Tuning a minibinder against a bacterial DUF2004 protein

The starting design is an 87-residue minibinder that rests its second helix and fifth strand against a bacterial DUF2004 domain-containing protein. All structures and binding changes here are computed predictions, with nothing measured in the lab.

Target sequence: MKKNITYFGEVEINSSQEYNEGQIVIDNRQIKLDLNFYDGMPEYDWVAEYENYIKDLEQHKADVEAAIRADYEDGGDVKEYVDFHLEELDASIIDKVLVGTDASKSKEERLLTALKLKRIGFYPGNENYAVWDYTIGREIADMVVVINTDKTGKINYVTWES

Starting design: MSVIAALLELGLASARTKNGRVLKVTRETLNRFSIRNGGKPLDYDKIESISADFEDSKNGKKTIYFLIVDYDGKEYKKIRRVPKDEQ

In silico complex, binder last:
């Protein structure tokens, strides 16, 4: 059976497909979306669950970005990410990443604001439902800042990984 | 099914660095790495080896851990962040 799923188009609902790709444009940037069923497709109405999440996507994004800043200000994993990349990347690469950021701010603040959303992964049936990947540029850094929410948009954790 | 693929299915895959650190390897970790690099979930039967290594950061204050995945004749390096509670 096929269903039209917002930003994914027609998706086969049977259990044969573990990975589906879609896309959305936010602020003139293409954001990758994916649906993941590595532990099997859930038996409940996960399509409705996904559509409810997407309906509130703008608010979830605002909450995720507030969580990034709060984690930074608390000296958490986002601060670790920023400090690590300022130390490890060549100065010429840092200069390229910071192009377009507010030059009156510290390098730390500028790198923090250079993080852009690249992907949202959805994991129906998992309490860790949505995985938001932020990057300073994949060709520049192998690591991403990761924010996980439950299906209601509540923040589960903030970290960084590759 | 390869030995590595079987270990991933059972949740038993890991790699050890020369300094003794054991890095767990999960299907989710490998799939996210591939997806984040513009690929698709990996075909686990094409994984020829998984090893682990480390190096010091430029200022010497941190140890950077990574997995080395030999996949379909190509070698890929995945930096493995070690959470503070495991350091």
């Amino acid at each position: 059976m096929k269903k039209n799923i917002t930003y994914f188009g027609e998706v086969e609902i049977n259990s044969s497909q573990e990975y589906n790709e879609g896309q959305i444009v936010i602020d003139n940037r293409q954001i990758k979306l994916d649906l993941n069923f590595y532990d099997g497709m859930p038996e409940y109405d996960w399509v409705a669950e996904y559509e409810n999440y997407i309906k509130d996507l703008e608010q979830h994004k605002a909450d995720v970005e507030a969580a990034i800043r709060a984690d930074y200000e608390d000296g958490g994993d986002v601060k670790e990410y920023v400090d690590f990349h300022l130390e490890e990347l060549d100065a010429s690469i840092i200069d390229k990443v910071l192009v377009g950021t507010d030059a009156s701010k510290s390098k730390e603040e500028r790198l923090l604001t250079a993080l852009k959303l690249k992907r949202i992964g959805f994991y129906p049936g998992n309490e860790n439902y949505a995985v938001w990947d932020y990057t300073i540029g994949r060709e520049i850094a192998d690591m991403v800042v990761v924010i996980n929410t439950d299906k209601t948009g509540k923040i589960n954790y903030v970290t960084w990984e590759s | 099914m390869s030995v590595i693929a079987a270990l991933l299915e059972l949740g038993l895959a890991s790699a050890r660095t020369k300094n003794g650190r054991v890095l767990k390897v999960t299907r989710e970790t490998l799939n996210r790495f591939s997806i984040r690099n513009g690929g698709k979930p990996l075909d686990y039967d094409k994984i020829e080896s998984i090893s682990a290594d480390f190096e010091d950061s430029k200022n010497g204050k941190k140890t950077i851990y990574f997995l080395i995945v030999d996949y379909d004749g190509k070698e890929y390096k995945k930096i493995r962040r070690v959470p503070k509670d495991e350091q």

On the binder's second helix, Arg27 forms a salt bridge with target Asp39, Arg32 with target Glu161, and Arg36 with target Asp133 and Glu161. The fifth strand runs past the target's C-terminal residue, Ser162, and extends Arg81 toward Asp77 and Glu80 on a target helix.

The first candidate combines R32M and R81V. Besides their salt bridges, binder Arg32 rests against target Val131, while Arg81 lies on target Trp160 and hydrogen bonds to Thr159. Evaluated for its effect on binding, the pair is predicted to be strongly unfavorable. No reliable bound arrangement emerges, plausibly because neither methionine nor valine can pair with the target's carboxylates.

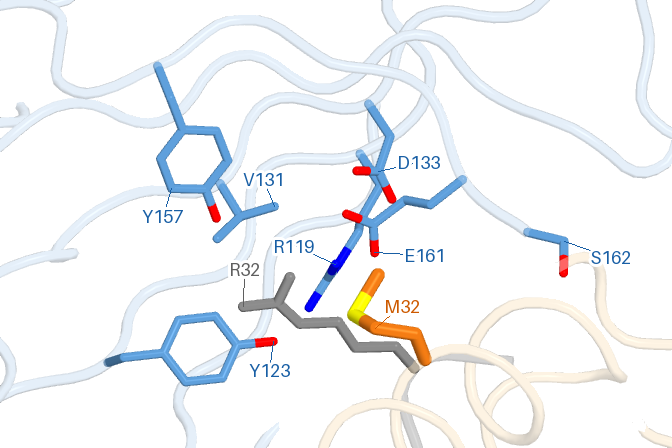
R32M overlaid on the earlier pose near target Val131 and Glu161, with the old side chain gray, the new one orange and target residues blue. Dashes in these pictures mark polar contacts in a single prediction; the text goes by what most predictions agree on, which may be fewer bonds.

Next come F33T, K58S, K78S and K84Y. Binder Phe33 and Lys78 both contact target Ser162, Lys58 engages target Glu88 and Asp90, and Lys84 grazes target Gly75 and Glu80. Swapped into the starting design, these mutations severely impair predicted binding. The binder cannot be placed with confidence, and the damage cannot be traced to any one change.

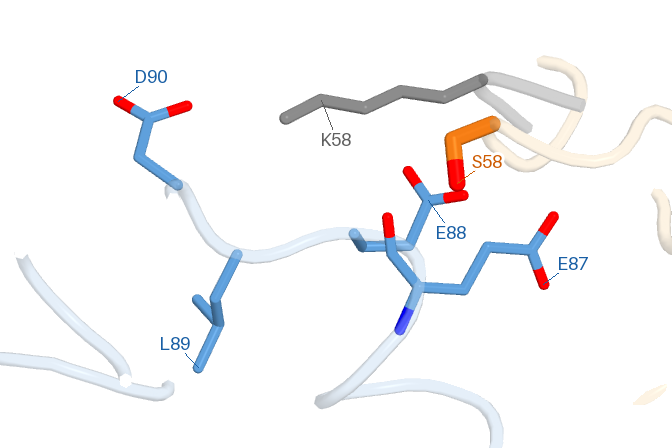
K58S overlaid on the earlier pose, beside target Glu88 and Asp90.

Another candidate pairs R36Y with I79R. Binder Arg36 lies against target Val144 while bridging Asp133 and Glu161, and binder Ile79 touches target Met143 and bonds through its backbone to Ser162. The model says this pair greatly weakens the interface, leaving no dependable pose. Removing a charge from an acidic site and adding one beside a methionine could both contribute.

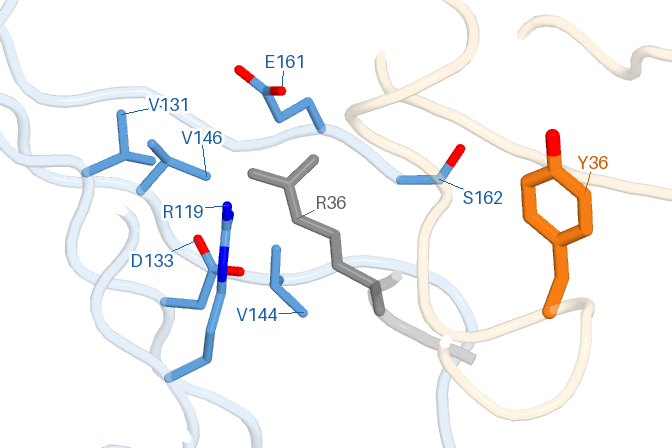
R36Y overlaid on the earlier pose, among target Asp133, Val144 and Glu161.

G20N, K58D, I79K and R80S follow. Binder Gly20 and Arg80 have no consistent partners here, whereas Lys58 pairs with target Asp90 and Ile79 meets target Met143. With these mutations, the complex is expected to form less readily. Its geometry is uncertain, but an aspartate at binder position 58 might be repelled by target Glu88 and Asp90.

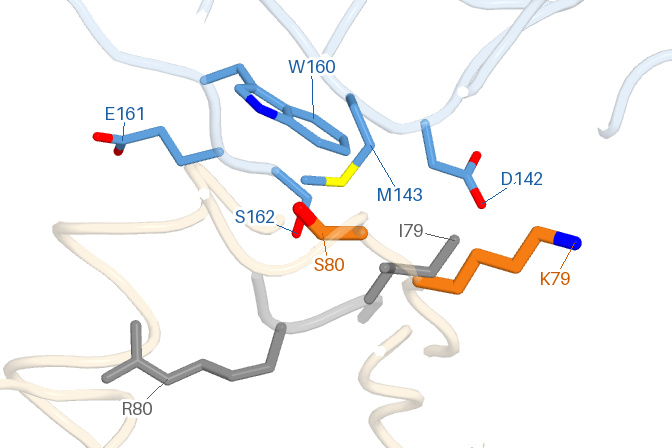
I79K and R80S overlaid on the earlier pose, near target Met143, Trp160 and Glu161.

The next candidate carries N31S and K78Y. Binder Asn31 leans on target Tyr38, and Lys78 hydrogen bonds to target Ser162. The predicted result is an improvement on the starting design, making this the best design so far.

The new side chains make only glancing contact, Ser31 with target Asn36 and Tyr123, and Tyr78 with target Ser162. However, the binder shifts: its Arg27 meets target Tyr38, its Arg32 bonds to target Asn148, and its Ile35 reaches target Arg119, while some earlier hydrogen bonds disappear. The gain may come from this reseating, though neither mutation can be credited alone.

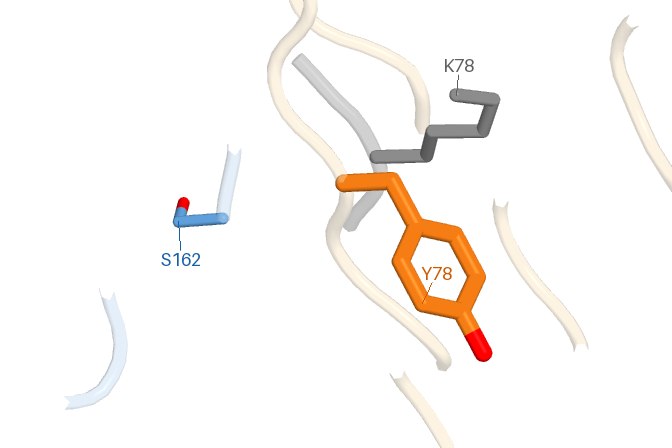
K78Y beside target Ser162, with the old binder overlaid on the new pose.

On that new background come R32K and N59Y. Binder Arg32 contacts target Val131, Asn148 and Glu161, while Asn59 skims target Gly75 and Gly76. The computed call on binding is strongly unfavorable, with no trustworthy pose. Lysine keeps the charge but may lack the reach and branched tip needed to engage several partners, although the bulky tyrosine could also be responsible.

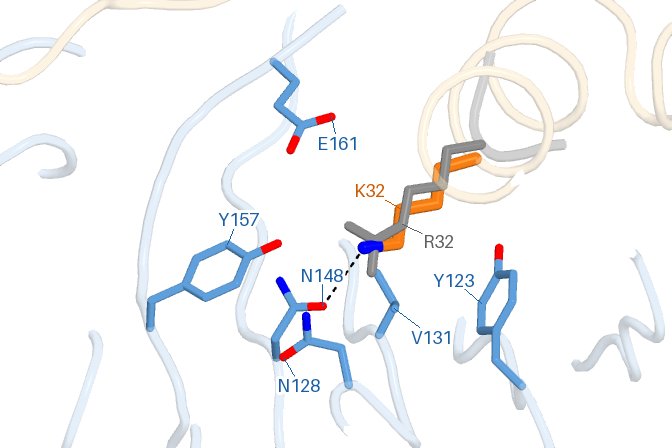
R32K near target Val131, Asn148 and Glu161.

I79A and P83Y both alter the fifth strand. Binder Ile79 now rests on target Trp160 and pairs backbone to backbone with Ser162, while binder Pro83 sits against target Tyr157. Introduced into the best design so far, the changes sharply reduce predicted binding. Ala79 keeps the backbone pairing and touches target Met143, but Tyr83 finds no lasting partner, and binder Lys61 loses its bond to the backbone of target Val158. Backbone pairing alone seems insufficient when the strand's side chains fit less well.

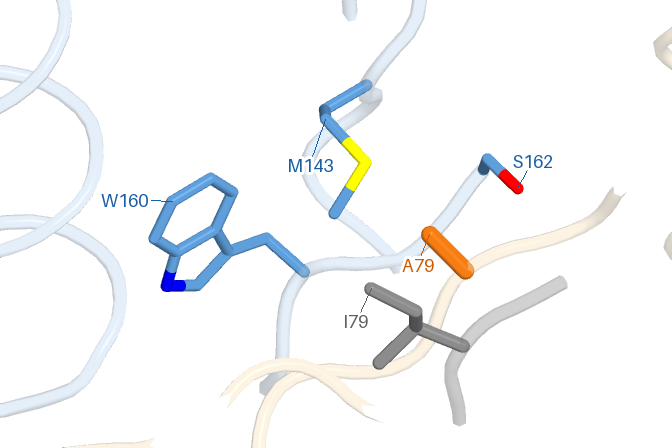
I79A beside target Met143, Trp160 and Ser162.

Back on the helix, a candidate combines S31T and I35A. Binder Ser31 lightly brushes target Asn36 and Tyr123, and Ile35 presses against target Tyr19 and Arg119. The model says the interface stays about as strong, so neither mutation is kept. Thr31 behaves like the serine, while Ala35 gives up the isoleucine's packing and makes a backbone hydrogen bond to target Lys32. Binder Arg36 also regains its bond to target Ser162, so gains and losses may roughly cancel.

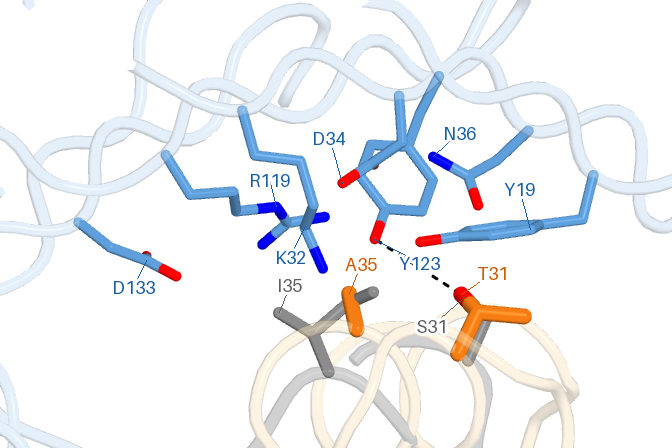
I35A and S31T near target Tyr19, Lys32, Asn36 and Tyr123.

P41V and R80Y come next. Binder Pro41 lies against target Tyr19 from a loop, and Arg80, in the shifted pose, forms a salt bridge with target Glu161. If the binder takes both mutations, the complex is predicted to form much less readily. No clear pose results. Tyrosine cannot replace the charge pairing, and losing proline's rigidity may also loosen the loop.

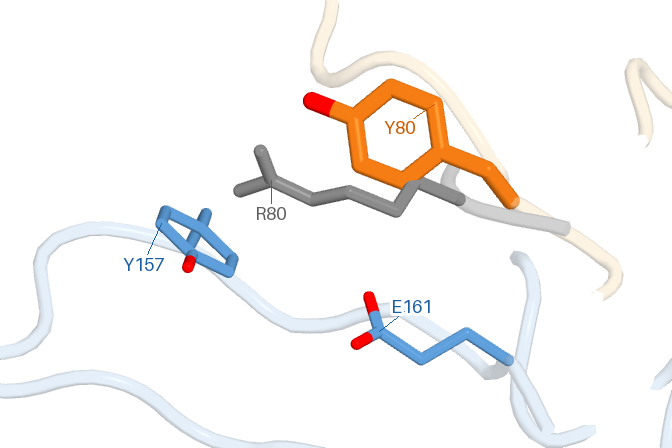
R80Y near target Tyr157 and Glu161.

The following candidate joins R27K with I35A. Binder Arg27 currently pairs with target Glu18 and rests on Tyr38, while binder Ile35 contacts target Tyr19 and Arg119. The prediction is a large improvement on the best design so far, and both mutations are carried forward.

Lys27 lies along target Tyr38, hydrogen bonds to its backbone and forms a salt bridge with neighboring Asp39. The Ala35 backbone bonds to target Lys32, and binder Arg36 settles against target Asp133 and bonds to Ser162. Since I35A was neutral alongside S31T, lysine's fit to this target loop is a tempting explanation, but it may depend on the room that alanine leaves.

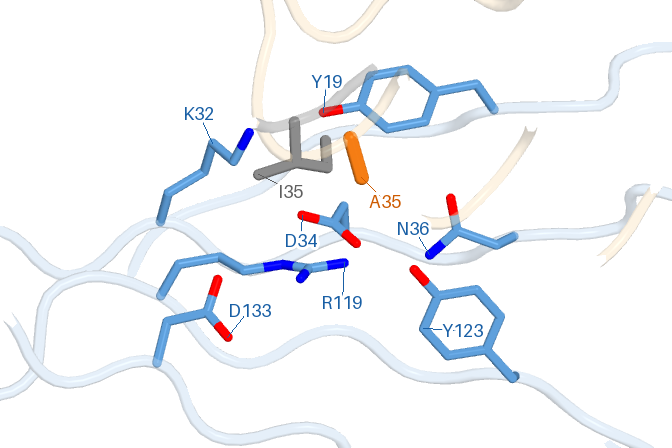
I35A among target Tyr19, Lys32 and Arg119.

E28D, A35L, N59H and P83I are then tried together. Binder Glu28 contacts target Tyr38 and Asn126, Ala35 bonds to target Lys32, Asn59 meets target Gly76 and Asp77, and Pro83 touches target Tyr157. Assessed for binding, the set is predicted to be highly unfavorable. Leucine might crowd the helix, but isoleucine was tolerated there earlier, and without a reliable pose the cause stays open.

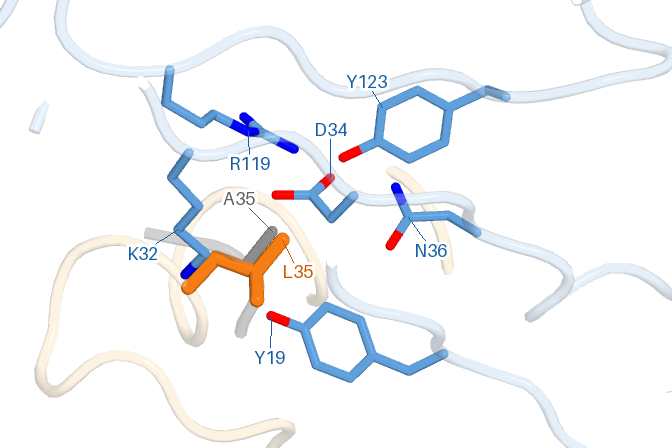
A35L near target Tyr19, Lys32 and Asp34.

N37K and K77Y change peripheral positions: binder Asn37 has no regular partner, and Lys77 only just reaches target Ser162. Placed in the best design so far, they leave predicted binding essentially unaltered and are not kept. Tyr77 stays marginal, and Lys37 comes near the like charge of target Arg138, perhaps tolerated because a flexible side chain can turn toward water.

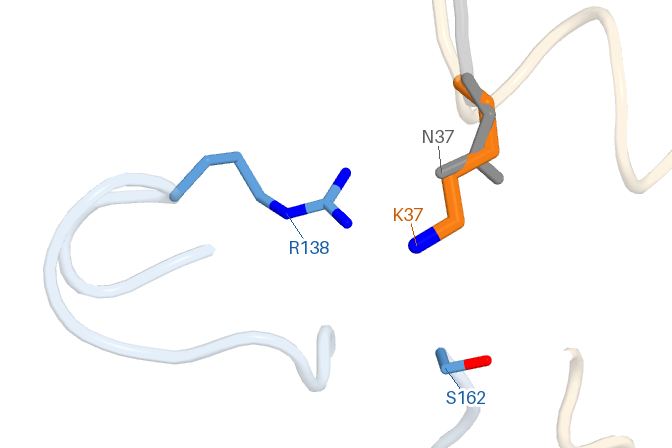
N37K with target Arg138 and Ser162.

The next pair is A35P and V82F. Binder Ala35 offers its backbone to target Lys32, and Val82 grazes target Tyr157 and Glu161. According to the model, the interface becomes far weaker, with no convincing pose. Proline lacks the amide hydrogen that helps hold a helix together, making it a natural suspect, though the larger phenylalanine is not cleared.

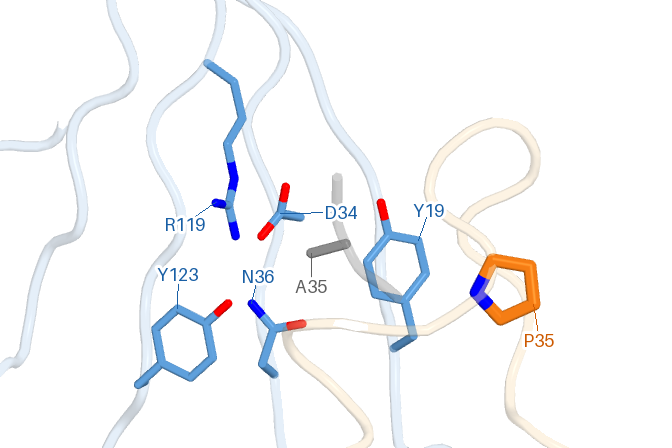
A35P overlaid on the earlier pose, near target Tyr19, Asp34 and Arg119.

Another candidate brings R36W and G39I. Binder Arg36 bridges target Asp133 and Glu161, while Gly39 makes faint contact with target Tyr19. With these changes, the complex is expected to form far less readily. Trp36 rests on target Arg138 instead, Ile39 finds no stable contact, and binder Lys27 loses its salt bridge to target Asp39. This suggests that Arg36 helps position the whole helix.

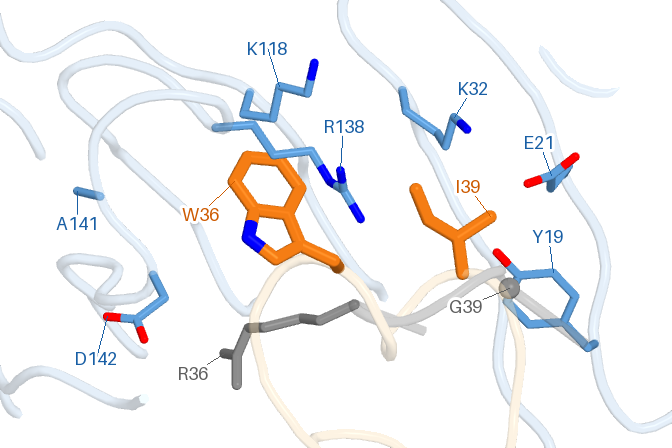
R36W and G39I near target Tyr19, Lys32 and Arg138.

E28D and R80S each shorten a side chain. Binder Glu28 lies on target Tyr38 and hydrogen bonds to Asn126, while binder Arg80 pairs with target Glu161. The computed result is a regression from the best design so far. Asp28 still touches target Tyr38 but no longer bonds to Asn126, and Ser80 has no steady partner. Lost reach and lost charge are both plausible causes.

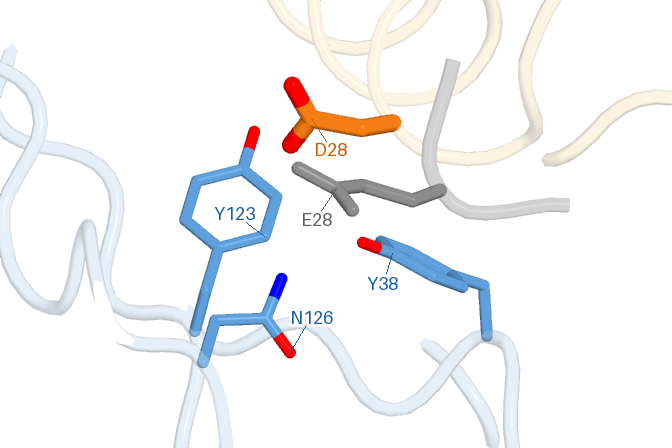
E28D beside target Tyr38, Tyr123 and Asn126.

L10D, S14Y, G38L and V82I arrive together. Binder Leu10, Ser14 and Gly38 make no persistent target contact, and Val82 skims target Tyr157 and Glu161. The predicted call on binding is favorable, and this becomes the best design so far. The new side chains are no more engaged than the old, although binder Ala35 now touches target Tyr19 and Asn37 bonds to target Arg138. Contacts at the mutated sites do not explain the gain. Replacing glycine with leucine might steady the helix, but that is not tested alone.

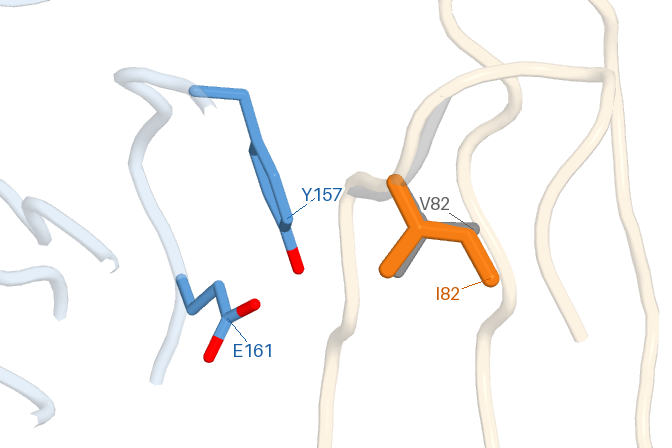
V82I near target Tyr157 and Glu161.

A further candidate combines K27Y, R36Y, G39F and N59H. Binder Lys27 pairs with target Asp39 and Arg36 with target Asp133 and Glu161, while Gly39 brushes target Tyr19 and Lys32, and Asn59 contacts target Gly76 and Asp77. Swapped in together, the mutations greatly impair modelled binding. Tyr27 still rests on target Tyr38, Tyr36 hydrogen bonds to target Glu161, Phe39 meets target Arg138, and His59 keeps the asparagine's partners. The salt bridges from positions 27 and 36 are gone, however, and aromatic packing apparently does not compensate.

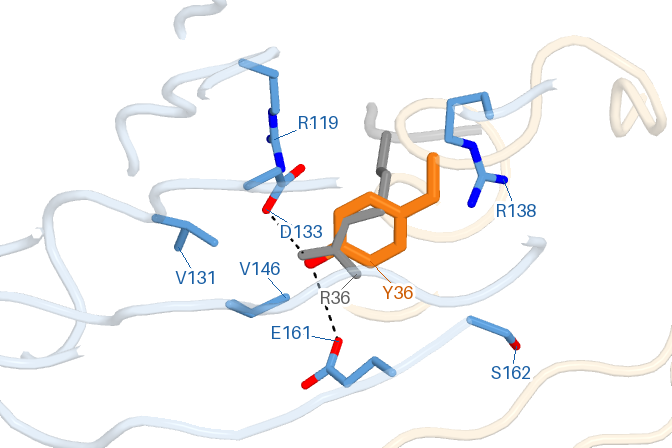
R36Y among target Asp133, Glu161 and Ser162.

The best design overall carries L10D, S14Y, R27K, N31S, I35A, G38L, K78Y and V82I. Its interface is confidently modelled, and its predicted binding is far better than that of the starting design.

Final design: MSVIAALLEDGLAYARTKNGRVLKVTKETLSRFSARNLGKPLDYDKIESISADFEDSKNGKKTIYFLIVDYDGKEYKYIRRIPKDEQ

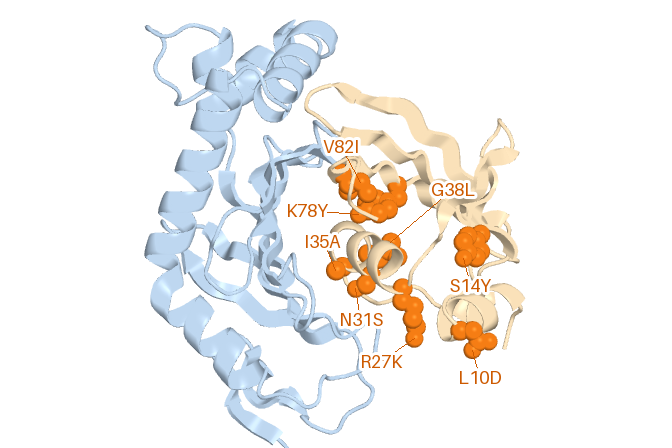
The final complex, with the target pale blue, the binder pale orange and side chains that differ from the start shown as orange spheres.

Against this target, the predictions favor long, positively charged side chains that reach its acidic residues. On the binder's helix, that means Lys27 for target Asp39, Arg32 for target Glu161, and Arg36 for target Asp133 and Glu161. On the strands, Arg80 also meets target Glu161, Arg81 bridges target Asp77 and Glu80, and Lys61 shares target Asp77.

Around these charges, the favored binder has a glutamate at 28 long enough to reach target Asn126, and small residues at 31 and 35. Its Ile79 packs against target Met143 while pairing backbones with Ser162, and its prolines at 41 and 83 rest on target Tyr19 and Tyr157. The predictions disfavor trading the charged anchors for aromatic or other uncharged residues, putting proline into the contact helix, and replacing the side chains at 79 and 83. Because every candidate changed several residues at once, these preferences are firmer as a pattern than for any single mutation.